Scientist: Which surface does this nanobody cover? The target is a DUF2849 domain-containing protein from a Rhodospirillaceae bacterium.

The target sequence is MKSPQVITANRLKDGDVVYLTPENKWSEKIDDAIVARSDEDIAAFMTIAKQAIKDLEIIDPYEFDVEHSGKELKPISMREIIRAAGPTIRRDLGKQARNE

The starting nanobody is QVQLQESGGGLVAAGGSLRLSCAASGNTSGIFQMGWYRQAPGKERELVASILSSGSTYYADSVKGRFTISRDNAKNTVYLAMASLKPEDTAVYYCAAVRLKDVTSGLFSEEGFSYWGQGTQVTVSS

Predicted complex (target, then binder):
Amino acid sequence: MKSPQVITANRLKDGDVVYLTPENKWSEKIDDAIVARSDEDIAAFMTIAKQAIKDLEIIDPYEFDVEHSGKELKPISMREIIRAAGPTIRRDLGKQARNE
Amino acid sequence: QVQLQESGGGLVAAGGSLRLSCAASGNTSGIFQMGWYRQAPGKERELVASILSSGSTYYADSVKGRFTISRDNAKNTVYLAMASLKPEDTAVYYCAAVRLKDVTSGLFSEEGFSYWGQGTQVTVSS
Repeated sequence: MKSPQVITANRLKDGDVVYLTPENKWSEKIDDAIVARSDEDIAAFMTIAKQAIKDLEIIDPYEFDVEHSGKELKPISMREIIRAAGPTIRRDLGKQARNE
Repeated sequence: QVQLQESGGGLVAAGGSLRLSCAASGNTSGIFQMGWYRQAPGKERELVASILSSGSTYYADSVKGRFTISRDNAKNTVYLAMASLKPEDTAVYYCAAVRLKDVTSGLFSEEGFSYWGQGTQVTVSS
């Protein structure tokens, strides 16, 4: 059975890690992500991502595996765990304030 | 090339329940998303609920917890179970569908559906 997946990208304006949501928007919170449960879901969601590239909203969209931990979405791979928790997680400052 | 036929509408008292059905016929292979929209007099058509062939569902906030969408992929039929009906739910309910090959960036929006039924009236009296 295919593992649930979400679609991630980087926001063009600030480089932040973002996730596709069911409102056709891109959120920094992985828990807002739309979940794909089939290859057909991924193909359909990628049409949204391709338009977002054309609209200069994001770059480098791709899917990756997640699992449910209660109501939360947890990436399976360490790379994606780090991306979800990465430089944008500051207790008191945003990531753009530090490096850009 | 895909025909959608709604059924199950009617008059019901506030607090009551109805179950709408929509059967797809014609060239139904590859139907990906099916959904229900509604239009009250003088208002724009709005999403009620939609469901993907994978079973994933999406609901308008106004109906969450009261309505349940489901589908039978083998029969190419989508259902809307409506409970705790309110006078504000009075509208013509339309079934809509799109095949995977016709999906655009408008997925989950009205513009993303290729096929529409003729509608079934739901009237909730108080």

Colleague: It covers one face of a target helix, running from acidic E40 and D41 through hydrophobic A44, F45 and I48 to Q51, plus nearby loops around P22 and I34. Numbering is sequential along each chain, with no antibody scheme. All structures and binding outcomes here are computational estimates, and none has been measured.

Scientist: The first round is V103Y, in the nanobody's CDR3 loop, where valine rests on target A44. Is the variant better, worse or the same for binding?

Colleague: Far worse, by prediction. The model finds no convincing way to dock it. Tyrosine is probably too large for a spot so close to the helix, and the starting sequence remains the working design.

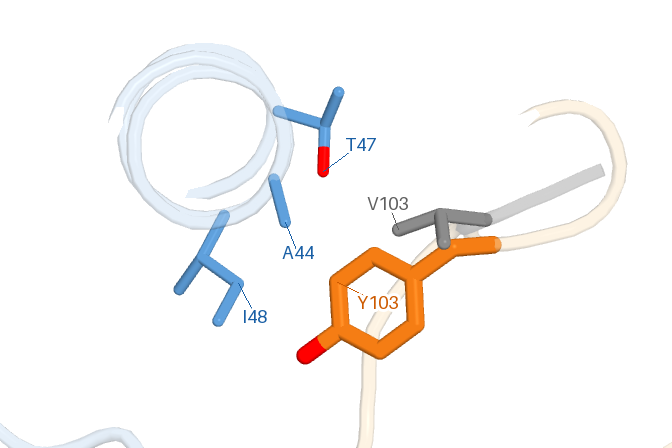
V103Y beside target A44, T47 and I48, with the old side chain gray, the new one orange and target residues blue. In every panel, a dashed line is a polar contact in that particular model; the text follows the consensus of the predictions, so the two can differ.

Scientist: In CDR2, S56 only grazes target V35, R37 and D41. Should I worry that S56T might wreck binding?

Colleague: No, it should enhance it. Threonine packs against target I34 and hydrogen-bonds to R37 and the V35 backbone. Its extra methyl plausibly supplies a hydrophobic contact while steadying the hydroxyl. S56T joins the working design.

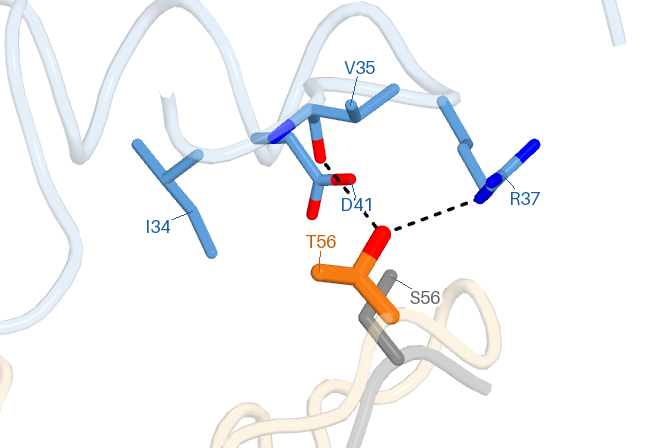
S56T with target I34, V35, R37 and D41.

Scientist: L100 in CDR3 leans on target E40. Does L100I leave binding intact?

Colleague: Yes, and it is predicted to improve it. Isoleucine touches the same glutamate, so the contacts don't explain the gain, though branching nearer the backbone may steady the loop. L100I is carried forward alongside S56T.

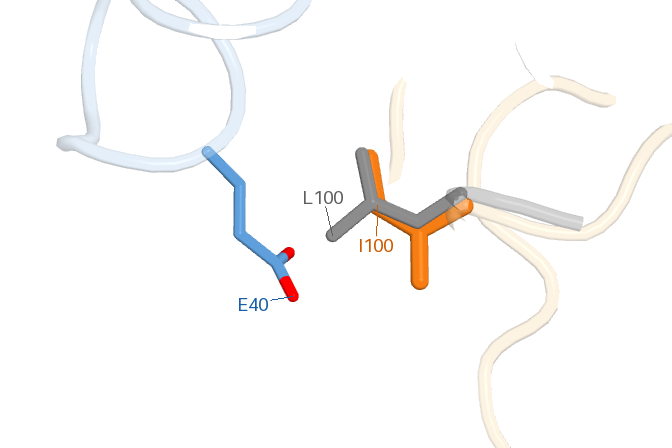
L100I next to target E40.

Scientist: Y58 in CDR2 now lies against target P22 and E23, with a hydrogen bond to E23. How does Y58N compare with the working design?

Colleague: About the same in the predictions. Asparagine keeps the P22 contact and gives up E23, while binder S53 gains a hydrogen bond to target E40. The aromatic ring seems dispensable, but with no advantage to the mutation, tyrosine stays.

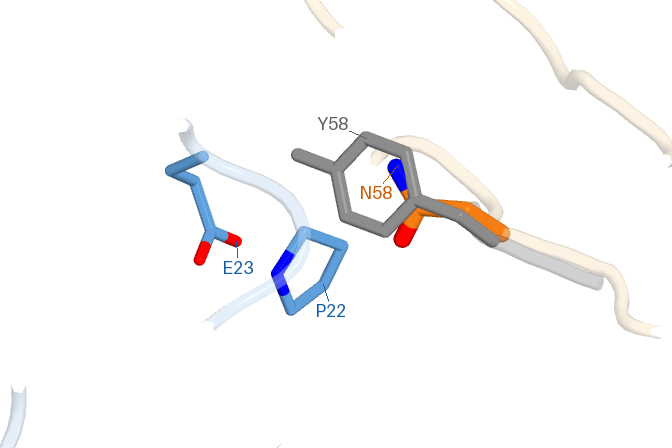
Y58N with target P22 and E23.

Scientist: F32 in CDR1 spans target E40, D41 and A44. I'm worried F32G might ruin binding. Should I be?

Colleague: Yes, binding is predicted to worsen sharply, and no reliable pose emerges. Glycine removes the whole ring and loosens the backbone, which likely leaves this end of the helix uncovered. F32 is retained.

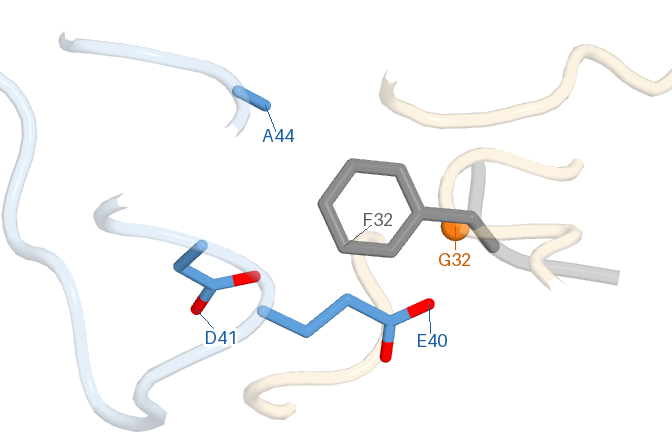
F32G beside target E40, D41 and A44.

Scientist: F108 in CDR3 nestles among target P22, I34, F45 and I48. Does binding hold up with F108N?

Colleague: No, predicted binding weakens. Asparagine touches P22 and hydrogen-bonds to its backbone but loses the other partners. Among other adjustments, binder T104 loses its backbone hydrogen bond to target T47. A new polar bond apparently cannot replace a ring bridging loop and helix, so F108 stays.

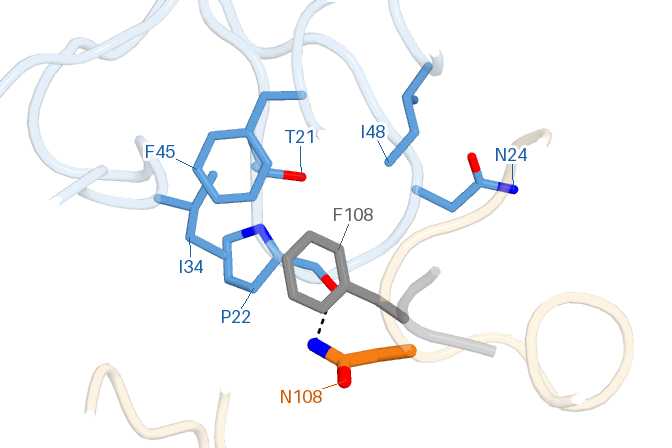
F108N among target P22, I34, F45 and I48.

Scientist: Its neighbor L107 sits on target A44, F45 and I48. Is L107W better, worse or the same?

Colleague: Far worse in the model, which cannot place the nanobody with confidence. Tryptophan is hydrophobic, but its broad, rigid rings probably don't fit where leucine does. The mutation is dropped.

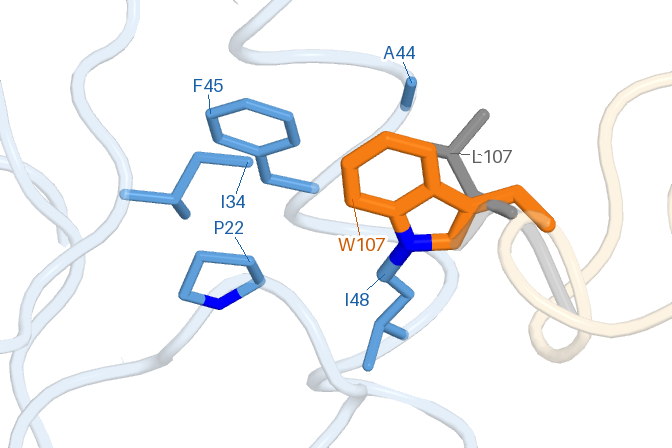
L107W with target P22, I34, A44, F45 and I48.

Scientist: Binder T56 touches target I34 and hydrogen-bonds to V35 and R37. Is T56P cause for concern?

Colleague: Yes, binding is expected to worsen. Proline rests against R37 without those hydrogen bonds or the I34 contact, although binder Y58 picks up I34. Losing the hydroxyl is a likely cost, and proline may also strain the loop. Threonine stays.

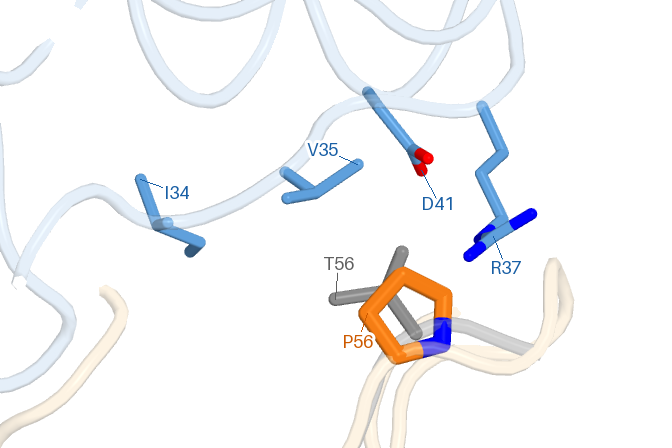
T56P near target I34, V35, R37 and D41.

Scientist: Back to binder L107, on target A44, F45 and I48. Does L107F leave binding intact?

Colleague: No, it badly impairs predicted binding. Phenylalanine reaches the same residues, but binder S54 loses target R37, and binder T104 loses its bond to target T47. As with tryptophan, I suspect excess bulk, here disturbing the surrounding interface. Leucine is kept.

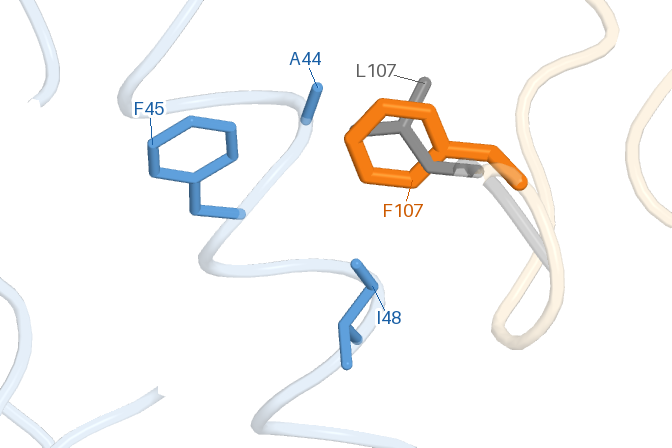
L107F against target A44, F45 and I48.

Scientist: Binder Y58 contacts target P22 and hydrogen-bonds to E23. Does Y58F come out ahead, behind or level?

Colleague: Behind, by prediction, so Y58 remains. Phenylalanine keeps P22 and loses E23. That lost bond can't be the whole explanation, because asparagine loses it too without penalty. Perhaps this position prefers a side chain with some polar character.

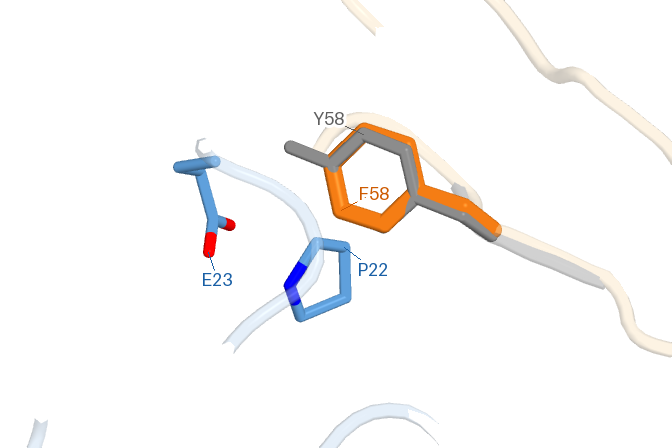
Y58F beside target P22 and E23.

Scientist: F108Y adds a hydroxyl to the binder ring that touches target P22, I34, F45 and I48. Should I worry?

Colleague: Yes, modelled binding gets worse. Tyrosine finds no stable contact and the nanobody shifts, with its F32 leaving target E40 and D41 for I48. Together with the asparagine result, this suggests that the hydrophobic patch accommodates polar groups poorly. The working design keeps phenylalanine.

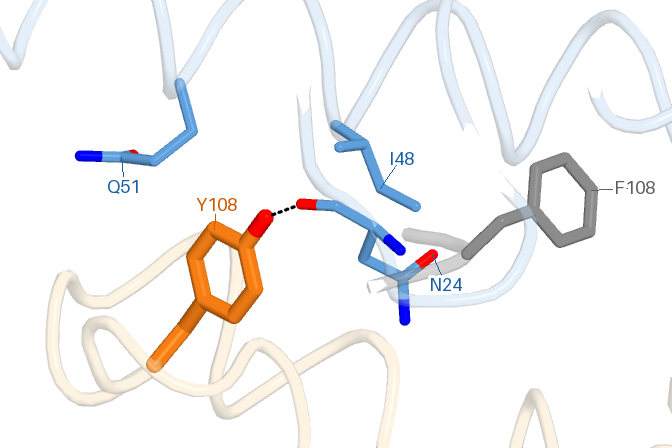
F108Y with target N24, I48 and Q51, the old binder laid onto the new pose.

Scientist: L107Q puts an amide in place of the leucine on target A44, F45 and I48. Is binding preserved?

Colleague: No, it is predicted to fall steeply. Glutamine makes no lasting contact, and the pose moves, taking binder F32 off target E40 and D41. Burying an amide against this nonpolar surface is probably costly. Leucine stays, apparently suiting the site in both size and chemistry.

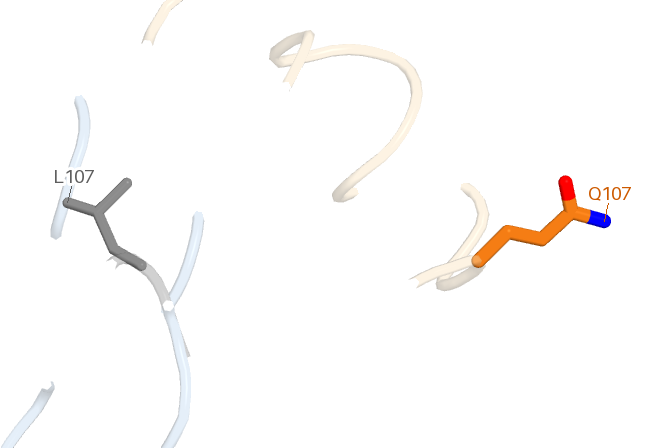
L107Q, the old binder laid onto the new pose, with no target residue close enough to draw.

Scientist: L52 in CDR2 rests on target F45. Is L52R better, worse or the same?

Colleague: Far worse, as computed, with no dependable docking arrangement. Arginine likely brings too much length and an unpaired charge to a hydrophobic contact. L52 is retained.

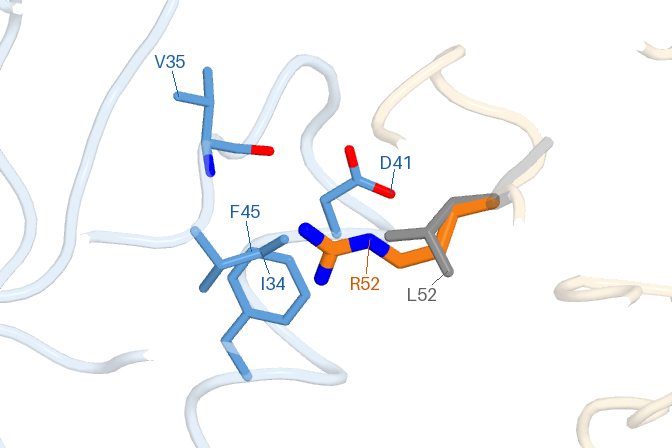
L52R laid onto the earlier design's pose, with target I34, V35, D41 and F45.

Scientist: F113 in CDR3 has no consistent contact with the target. Should I fear for binding with F113Y?

Colleague: No, binding is predicted to improve. Tyrosine makes no steady contact either, but binder Y58 gains target I34, and binder F108 gains target L20 and T21. The effect seems indirect, perhaps through the way CDR3 settles. F113Y enters the working design.

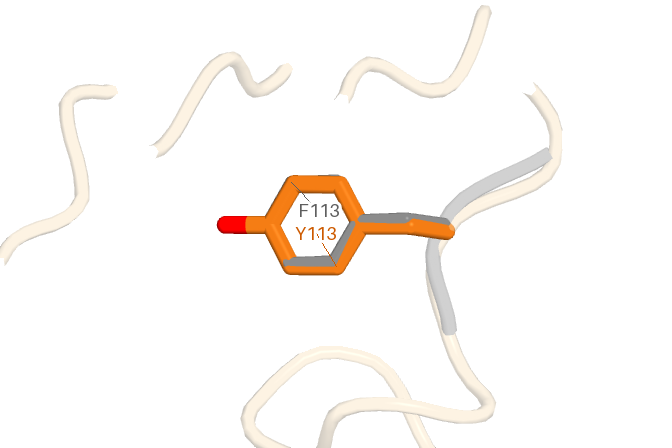
F113Y, with no target residue near enough to draw.

Scientist: T56S restores the original serine where threonine meets target I34, V35 and R37. Does that leave binding intact?

Colleague: No, the predicted loss is large. Serine keeps the hydrogen bonds to V35 and R37 but no longer packs against I34, and binder F108 loses target L20 and T21. This points to threonine's methyl group mattering even when the hydrogen bonds survive. T56 stays.

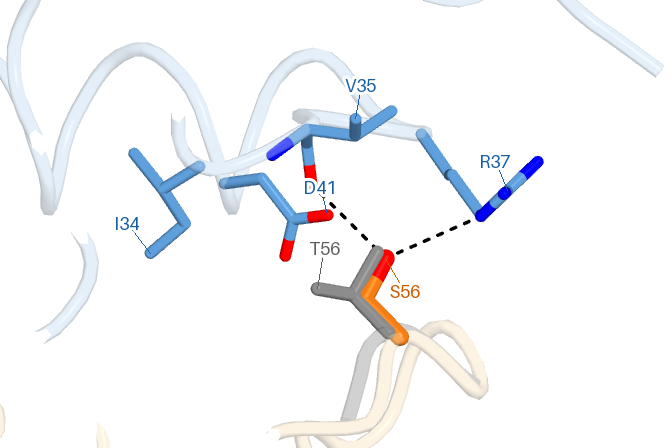
T56S with target I34, V35, R37 and D41.

Scientist: S105 in CDR3 lies against target Q51. Is S105V an improvement, a setback or neither?

Colleague: A major setback in the predictions. Valine still touches Q51, but binder T104, L107 and F108 lose their contacts with target T47, A44 and L20, respectively. A branched, nonpolar side chain may distort this stretch of loop, so serine is kept.

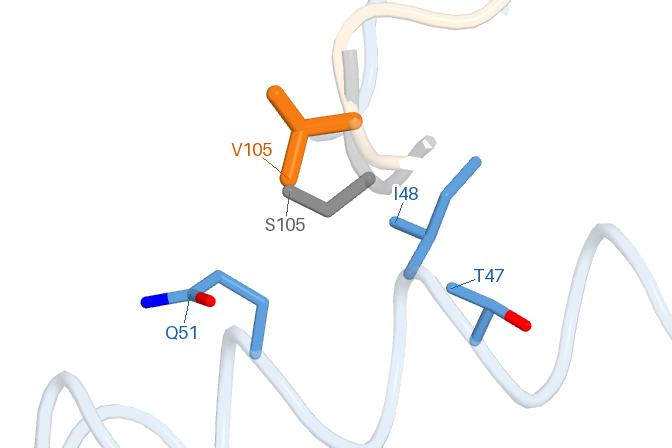
S105V near target T47, I48 and Q51.

Scientist: S109, also in CDR3, has no regular partner on the target. Should I worry about S109Q?

Colleague: Yes, binding is expected to weaken. Glutamine reaches target N24, which also gains a hydrogen bond with the backbone of binder S105. However, binder Y58 loses target I34, and binder F108 loses target L20 and T21. The new contacts seem worth less than the packing they displace, and S109 stays.

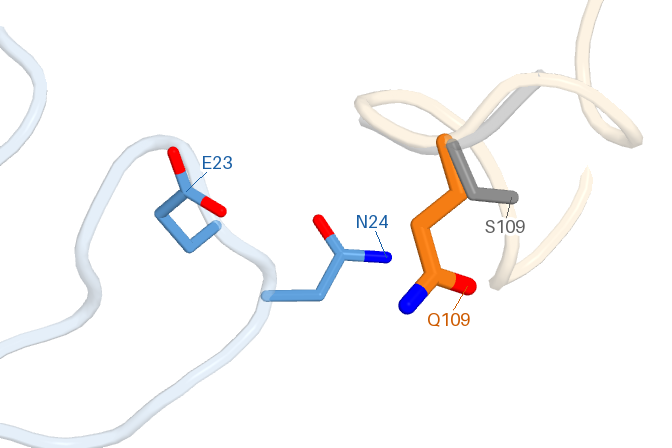
S109Q beside target E23 and N24.

Scientist: Which design is best overall?

Colleague: The one carrying S56T, L100I and F113Y. It is predicted to bind far better than the starting nanobody, with a confidently modelled interface.

Its sequence is QVQLQESGGGLVAAGGSLRLSCAASGNTSGIFQMGWYRQAPGKERELVASILSSGTTYYADSVKGRFTISRDNAKNTVYLAMASLKPEDTAVYYCAAVRIKDVTSGLFSEEGYSYWGQGTQVTVSS

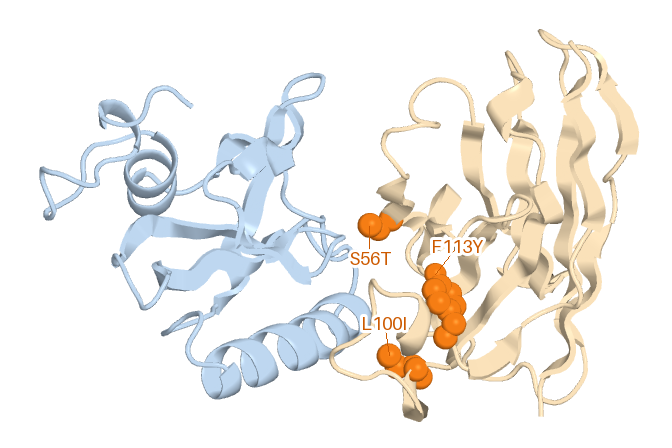
The whole final complex, with the target pale blue, the binder pale orange and the side chains that differ from the start as orange spheres.

Scientist: So what does this target want from a binder?

Colleague: The predictions favor closely fitted hydrophobic side chains over the helix. On the binder, that means a ring at F32, leucine at 52 and 107, compact V103, and phenylalanine at 108 to bridge target F45 and I48 with the P22 and I34 loops.

Around that center, they favor threonine at binder position 56, which combines hydrogen bonds with packing against target I34. They also favor isoleucine at 100, serine at 105 and 109, tyrosine or asparagine at 58, and tyrosine at 113, probably as indirect support.

They argue against large aromatics at 103 or 107, polar or charged replacements at 52, 107 or 108, and stripping the ring from 32 or the methyl from 56. In these models, an added hydrogen bond does not make up for disturbing the hydrophobic fit.